# Fitting a minibinder to a FAS1-like dehydratase domain

The site on this FAS1-like dehydratase domain-containing protein from Actinomycetes posed a mixed chemical problem. Its helices presented nonpolar side chains to be covered, an exposed β-strand edge offered backbone groups for hydrogen bonding, and a neighbouring patch set arginines among aromatic residues and methionines.

Target sequence: MADTAPLTNETGPGPSPQLTKETGPRPSPRLTRDTGPALSPGARLTPFTVTVERGRLRFFGSVIGLEDTEFTSLERAREAGHHDLPVPPTFLFGLELEHQAHAQGPDGPPVDPSRVLHTEQSFNYHETAHAGDELVFSPVITDVYRRRAGTMEFVVRDTAVTRPDGTAVADLHQVIMVRHPEGER

Starting binder sequence: NAPYLYALAMRALVASLAKIENGKIKYRFDTSSDNVDDKSDEEIDKIFEKQQKLFDEKMDIILKKLQ

Predicted complex (target, then binder):
């Protein structure tokens, strides 16, 4: 009995009936799979590479109130000893989440984000990243389990972030909780 | 670009609630696998509503800056 992980939800139901926020309480992401269990503990997801874009760093900084700091101003960054804008740790989580939201199949997002709770995120740093860096994300699903008679699914994701030469930059730890409608599992 | 905006809003939400604990940056929202069995359906509904409200607040900031 070969179990192709992730077997059960690669081809889940079509997108949410609402793909925008004008008729719902939140923006609907592009949905490509069912919210049911899709991943097995130990699954290695497809690694991906991102180049850190200075413009995205500056915009994120402005959203969270870091204007005129080393995170948004080259002058300030250089005064602090950086050759370009340093990446704050939470930015790396955003790069991973953005990639997941574009991905297909088991690497992709749950079908209905209104059923998803981001319960935990943590970071272990090894080096500072900067605008212009290429970073390799190597995600592993380290655990998947259920609570509340199967209606709450927990997915634990640990991602090694490295330079192309293998140098460690960060370790990302994420836990999401997915609420399943009663009777789906 | 809905996936980028979704990721940016969630990142901003996490950034606003993260704390430094034992030299690590950690974020934890209201419930976990250790306590979810002890909560009523209404308590869980409120926890989801709370995160959605915080997400919407970050999305509003983002959308205003894009205007």
């Amino acid at each position: 009995m070969a179990d192709t992980a992730p077997l059960t939800n690669e081809t889940g139901p079509g997108p949410s009936p609402q793909l925008t926020k004008e008729t719902g309480p939140r923006p609907s992401p592009r949905l490509t799979r069912d919210t049911g269990p899709a991943l097995s503990p130990g699954a290695r997801l497809t690694p991906f590479t991102v180049t850190v874009e200075r413009g995205r760093l500056r915009f994120f900084g402005s959203v969270i109130g870091l204007e005129d700091t080393e995170f948004t101003s080259l002058e300030r960054a250089r005064e602090a000893g950086h050759h370009d804008l340093p990446v704050p740790p939470t930015f790396l989580f955003g790069l991973e989440l953005e990639h997941q939201a574009h991905a297909q199949g088991p690497d992709g997002p749950p079908v209905d984000p209104s059923r998803v709770l981001h319960t935990e995120q943590s970071f272990n740093y090894h080096e500072t990243a900067h605008a212009g860096d290429e970073l390799v994300f190597s995600p592993v699903i380290t655990d998947v389990y259920r609570r509340r008679a199967g209606t709450m699914e927990f997915v634990v994701r640990d991602t090694a972030v490295t330079r192309p030469d293998g140098t460690a930059v960060a370790d990302l730890h994420q836990v999401i909780m997915v609420r399943h409608p009663e009777g789906e599992r | 670009n809905a996936p980028y905006l979704y990721a940016l809003a969630m990142r901003a939400l996490v950034a606003s609630l993260a704390k430094i604990e034992n030299g690590k940056i950690k974020y934890r929202f209201d419930t976990s696998s250790d306590n979810v069995d002890d909560k009523s359906d209404e308590e869980i509904d409120k926890i989801f509503e709370k995160q959605q409200k915080l997400f919407d607040e970050k999305m509003d900031i983002i959308l205003k800056k894009l205007q």

The 67-residue binder laid its first helix against the target's helices, paired a strand with the exposed edge, and reached the arginines with a long loop and a second helix. All structures and outcomes here were computed rather than measured, with binding predicted from the score a model gave the interface. Each design made one change to the parent sequence, meaning the best sequence found up to that point.

## 1. K39L

K39L, in the binder's long loop, was superior by the score and became the parent sequence. Lys39 had hydrogen-bonded to the target's Arg148 through its backbone, and leucine did the same. Far from the change, the binder's Tyr6 gained a hydrogen bond to the target's His118. The local contacts did not explain the improvement.

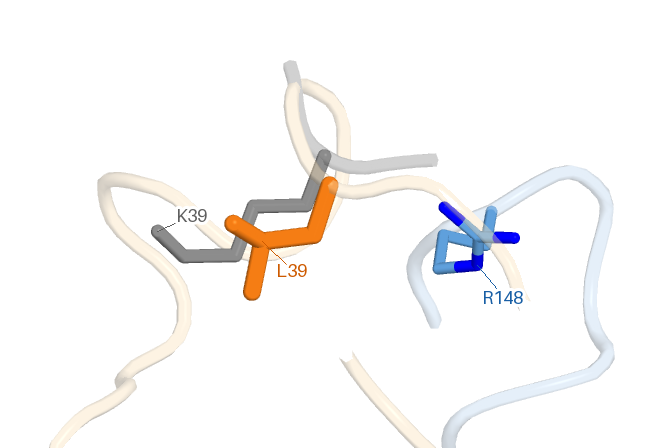
K39L beside the target's Arg148, with the old side chain in gray, the new one in orange and the target in blue. In every panel, a dashed line is a polar contact in that particular model; the discussion ignores those that don't recur across predictions.

## 2. P3Y

With P3Y, near the start of the first helix, the score was essentially level, and proline stayed. Both residues rested against the target's Ala101 and His102. The larger aromatic ring found no additional partner, which may be why it brought no benefit.

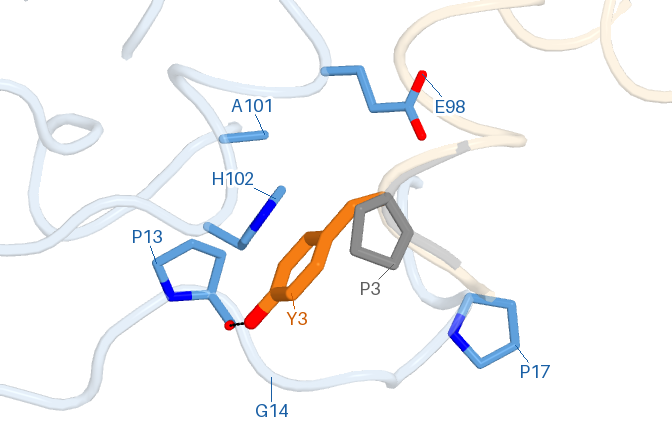
P3Y with target residues including Glu98, Ala101 and His102.

## 3. Y6R

Y6R, one turn along that helix, scored about the same as the parent sequence and was not kept. Tyrosine had touched the target's Leu97 and hydrogen-bonded to His118, whereas arginine made no lasting contact. Both interactions therefore seemed dispensable, including the bond that had appeared with K39L.

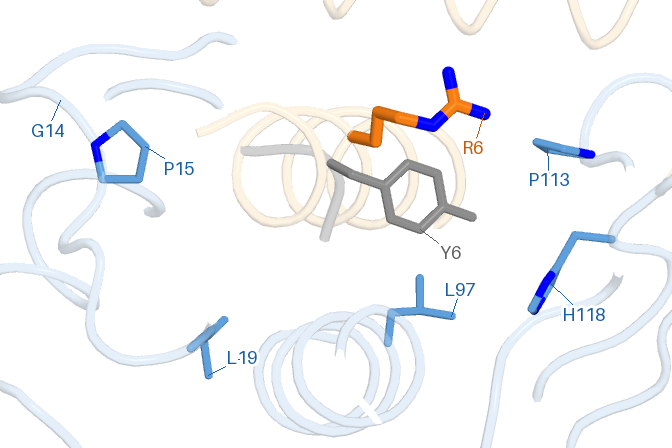
Y6R near the target's Leu97, Pro113 and His118.

## 4. Q51N

The score rated Q51N, in the second helix, far inferior to the parent sequence. Gln51 had lain against the target's Leu117 and His118 and hydrogen-bonded to the His118 backbone. Asparagine retained only the Leu117 contact. It carries the same amide on a chain one carbon shorter, so it probably could not reach the backbone partner. Several contacts elsewhere also changed, and glutamine was retained.

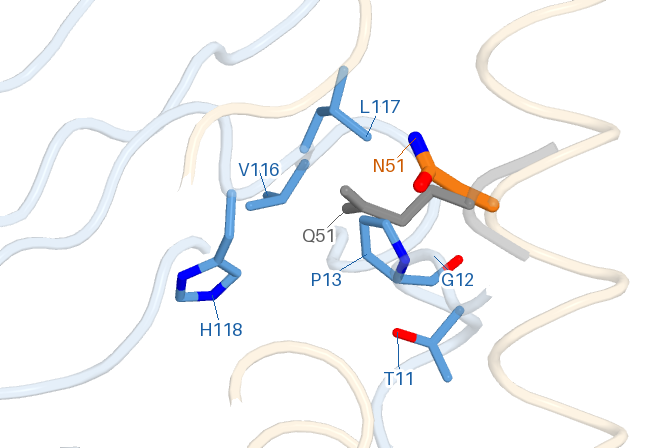
Q51N alongside the target's Val116, Leu117 and His118.

## 5. Y27L

Y27L, in the binder's pairing strand, proved far inferior by the score and was discarded. Tyr27 had stretched along the target from His118 to Gln121 and hydrogen-bonded to the His118 backbone. Leucine preserved the backbone pairing with Gln121 but touched only that residue, and the binder's Ile25 lost contact with the target's Tyr125. Strand pairing alone was apparently insufficient, although this change could not separate the value of tyrosine's broad ring from that of its hydroxyl.

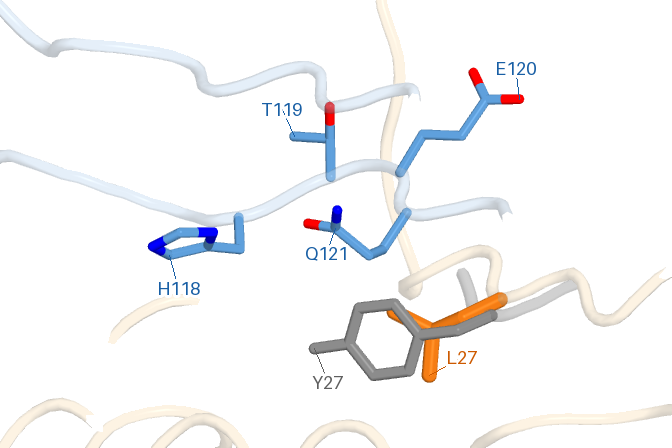
Y27L against the target's His118, Thr119, Glu120 and Gln121.

## 6. T31V

The loop change T31V gave a design that was superior by the score, and it joined K39L in the parent sequence. Both side chains touched the target's Met177. Valine has nearly the shape of threonine, with a methyl replacing the hydroxyl, and plausibly suited this nonpolar neighbour better. The binder's Arg28 also gained a salt bridge to the target's Glu120, so the benefit may not have been wholly local.

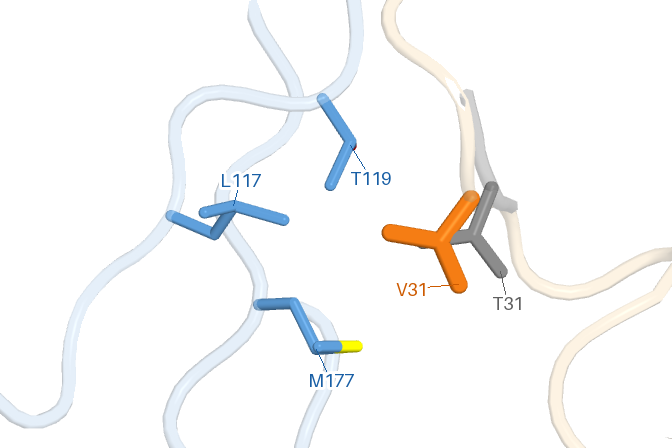
T31V with the target's Leu117, Thr119 and Met177.

## 7. A7L

A7L, in the first helix, was inferior by the score, so alanine remained. Leucine met the same target residues, Leu97 and Glu98, but the binder shifted. Its Pro3, Met10 and Arg11 lost contacts with the target's His102, Leu97 and Thr90, respectively, although Arg11 gained a salt bridge to the target's Glu98. The added bulk probably disturbed a close fit between helices.

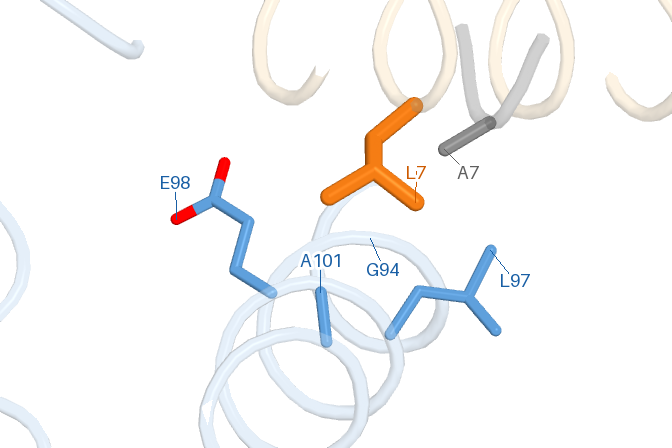
A7L facing the target's Gly94, Leu97, Glu98 and Ala101.

## 8. V36L

By the score, V36L in the long loop was inferior, and it was dropped. Valine had contacted the target's Arg147, Arg148 and Phe154. Leucine reached Met152 and Met177 and stopped packing against Arg148, though its backbone bond to that residue survived. Next door, the binder's Asp37 lost both its Arg147 contact and its hydrogen bond to the Arg148 backbone. The new nonpolar contacts seemingly came at the expense of the loop's seating.

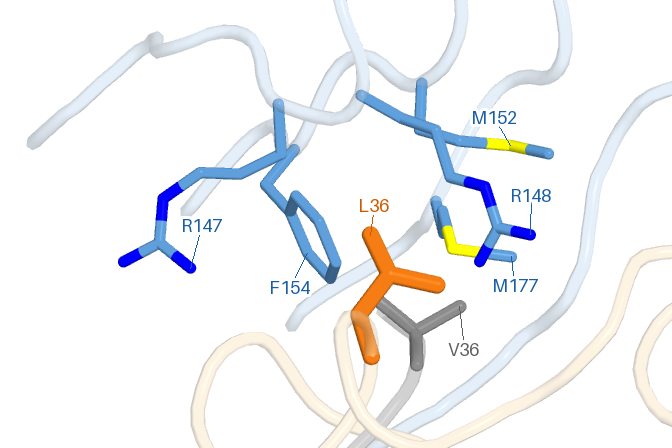
V36L among the target's Arg147, Arg148, Met152, Phe154 and Met177.

## 9. K24E

Reversing a charge in the pairing strand with K24E left the score about where it was. Lysine had leaned on the target's Asn124, while glutamate only grazed Phe123. Neither formed a salt bridge, consistent with charge mattering little here. The parent sequence kept lysine.

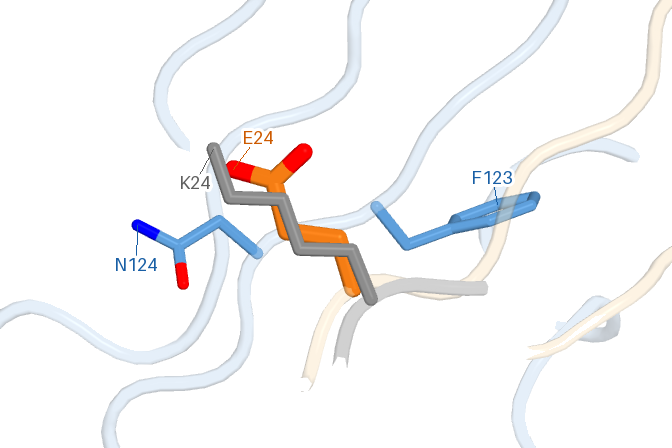
K24E next to the target's Phe123 and Asn124.

## 10. S33W

S33W, in the long loop, came out far inferior by the score and was set aside. Serine had hydrogen-bonded to the target's Tyr145 and nestled against Phe154. Tryptophan lost Tyr145 and spread over the target's Leu117, Thr119, Phe154 and Met177. The binder moved, and its Phe29, Val31 and Val36 all gave up contacts. The large ring likely displaced its own neighbours as well as removing a polar anchor.

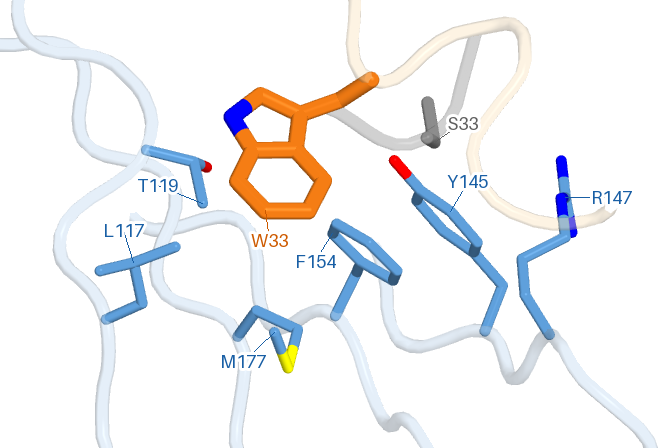
S33W with target residues including Leu117, Tyr145, Phe154 and Met177.

## 11. F48W

F48W, in the second helix, was neither superior nor inferior by the score, and phenylalanine stayed. Both rings contacted the target's Arg115, Val116, Leu117, Met177 and Arg179. Tryptophan added a hydrogen bond to the target's Ser114 backbone, while the binder's Phe29 lost touch with Leu117. The patch accommodated either aromatic, and the gain and loss may have cancelled.

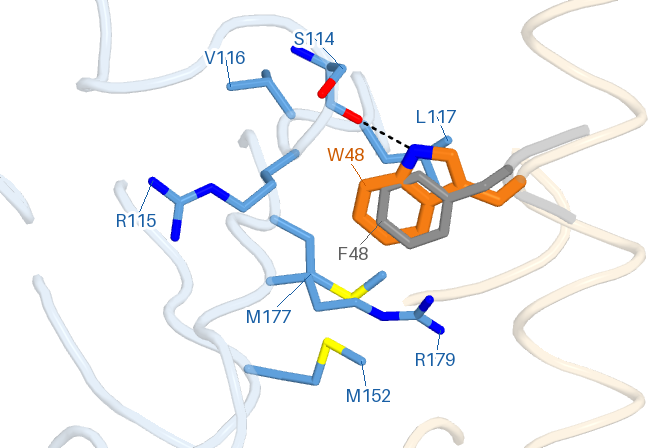
F48W near the target's Ser114, Arg115, Val116, Leu117, Met177 and Arg179.

## 12. I47A

Trimming the second helix with I47A made no appreciable difference to the score, and the change was not adopted. Isoleucine had only brushed the target's Leu117, as did alanine, and the binder's Val31 now reached that residue. The larger side chain appeared to contribute little to the interface.

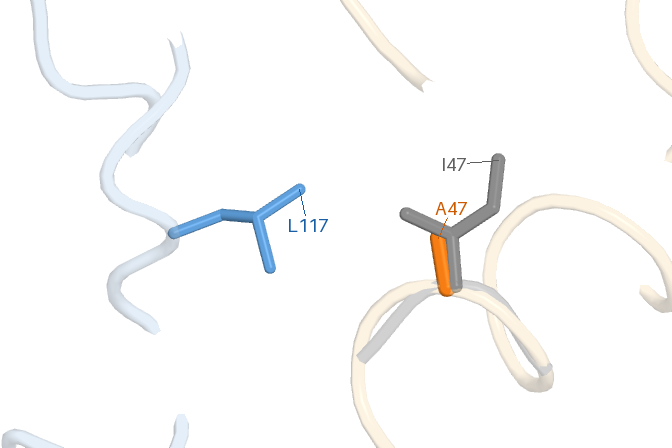
I47A beside the target's Leu117.

## 13. R11D

R11D, a charge reversal in the first helix, was superior by the score and entered the parent sequence. Arginine had contacted the target's Phe60, Thr90, Phe91 and Gly94, bonding to Thr90 through its own backbone. Aspartate exchanged Phe91 for Phe93 and used its side chain to hydrogen-bond to Thr90 and the Gly94 backbone. The binder's Met10 also reached the target's Phe93. A short hydrogen-bond acceptor probably fitted this spot more snugly, though the effects of size and charge were not separated.

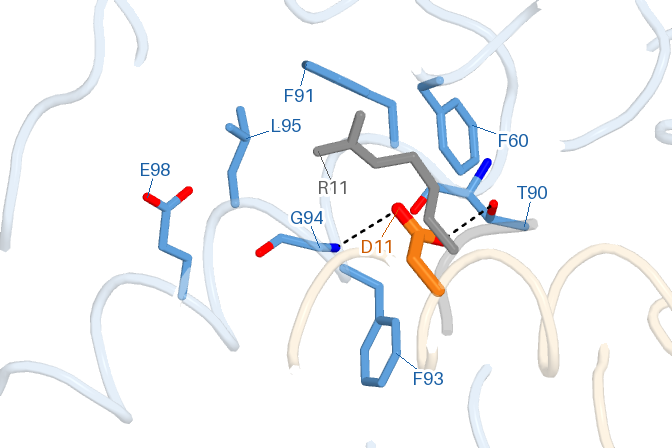
R11D among target residues including Phe60, Thr90, Phe91, Phe93 and Gly94.

## 14. Q51R

The second-helix change Q51R yielded a design far inferior by the score, and glutamine again stayed. Arginine kept both the contact with the target's Leu117 and the bond to the His118 backbone. However, the binder repositioned, and its losses included the bond from its Asp11 to the target's Gly94. Together with Q51N, this suggested that the position needed a hydrogen bond delivered at glutamine's particular length and geometry.

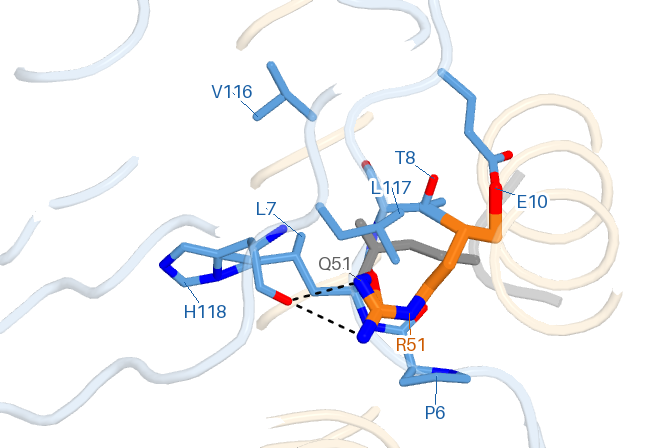
Q51R with target residues including Val116, Leu117 and His118.

## 15. K24D

K24D, in the pairing strand, roughly tied with the parent sequence and was not carried forward. Aspartate maintained lysine's contact with the target's Asn124 and added a hydrogen bond to it, while the binder's placement shifted. As with glutamate, an acid brought no advantage, perhaps because water competes well for such polar groups.

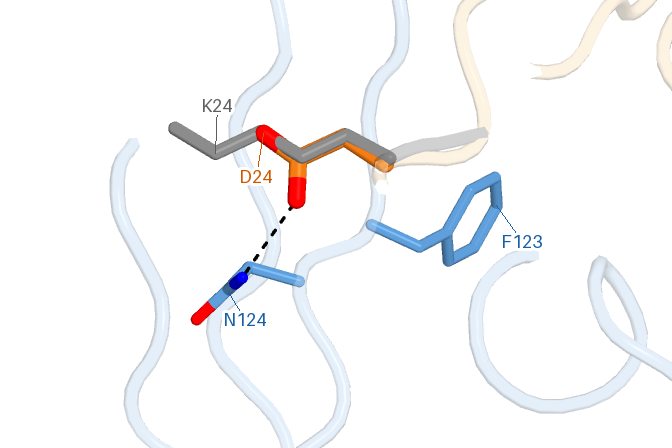
K24D alongside the target's Phe123 and Asn124.

## 16. A15I

The score was comparable after A15I, in the first helix, so the parent sequence stood. Alanine had touched the target's Ile64 and Thr90, and isoleucine extended to Phe60 as well. The binder shifted, however, and its Asp11 lost the bond to the target's Gly94 backbone. Extra packing may have been offset by that loss.

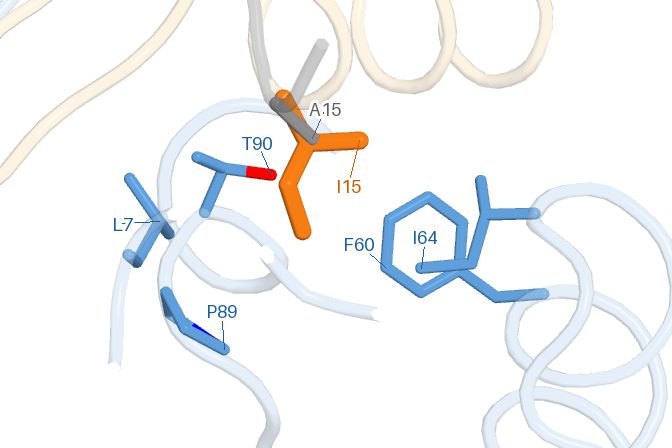
A15I near the target's Phe60, Ile64, Pro89 and Thr90.

## The final design and what the target wants

The best sequence was design 13, which combined K39L, T31V and R11D. It was far superior to the starting binder by the score, and its interface was predicted with confidence.

Final binder sequence: NAPYLYALAMDALVASLAKIENGKIKYRFDVSSDNVDDLSDEEIDKIFEKQQKLFDEKMDIILKKLQ

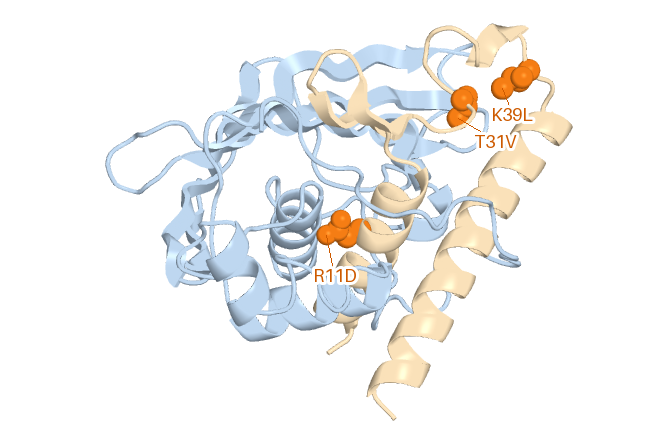
The final complex, with the target in pale blue, the binder in pale orange and the side chains that differ from the start as orange spheres.

Along the target's strand edge, the predictions favored backbone pairing through the binder's Ile25, Tyr27 and Phe29, with its Tyr27 and Gln51 side chains both bonding to the target's His118 backbone. Against the target's helices, they favored a small residue at binder position 7 and a short acceptor, aspartate, at 11. In the binder's loop, they preferred valine at 31 and 36, a small hydrogen-bonding serine at 33 and, for unclear reasons, leucine at 39. Either aromatic tested served at binder position 48. Salt bridges from the binder's Asp41 and Asp45 to the target's Arg148 and Arg179 remained in the final design but were never tested.

Binder positions 3, 6, 15, 24 and 47 tolerated the changes tried without benefit. The predictions argued against adding bulk at 7, 33 or 36, exchanging Tyr27 for leucine, or replacing Gln51 with a shorter or longer polar residue. Overall, they favored side chains sized to meet their partners while leaving neighbouring contacts in place.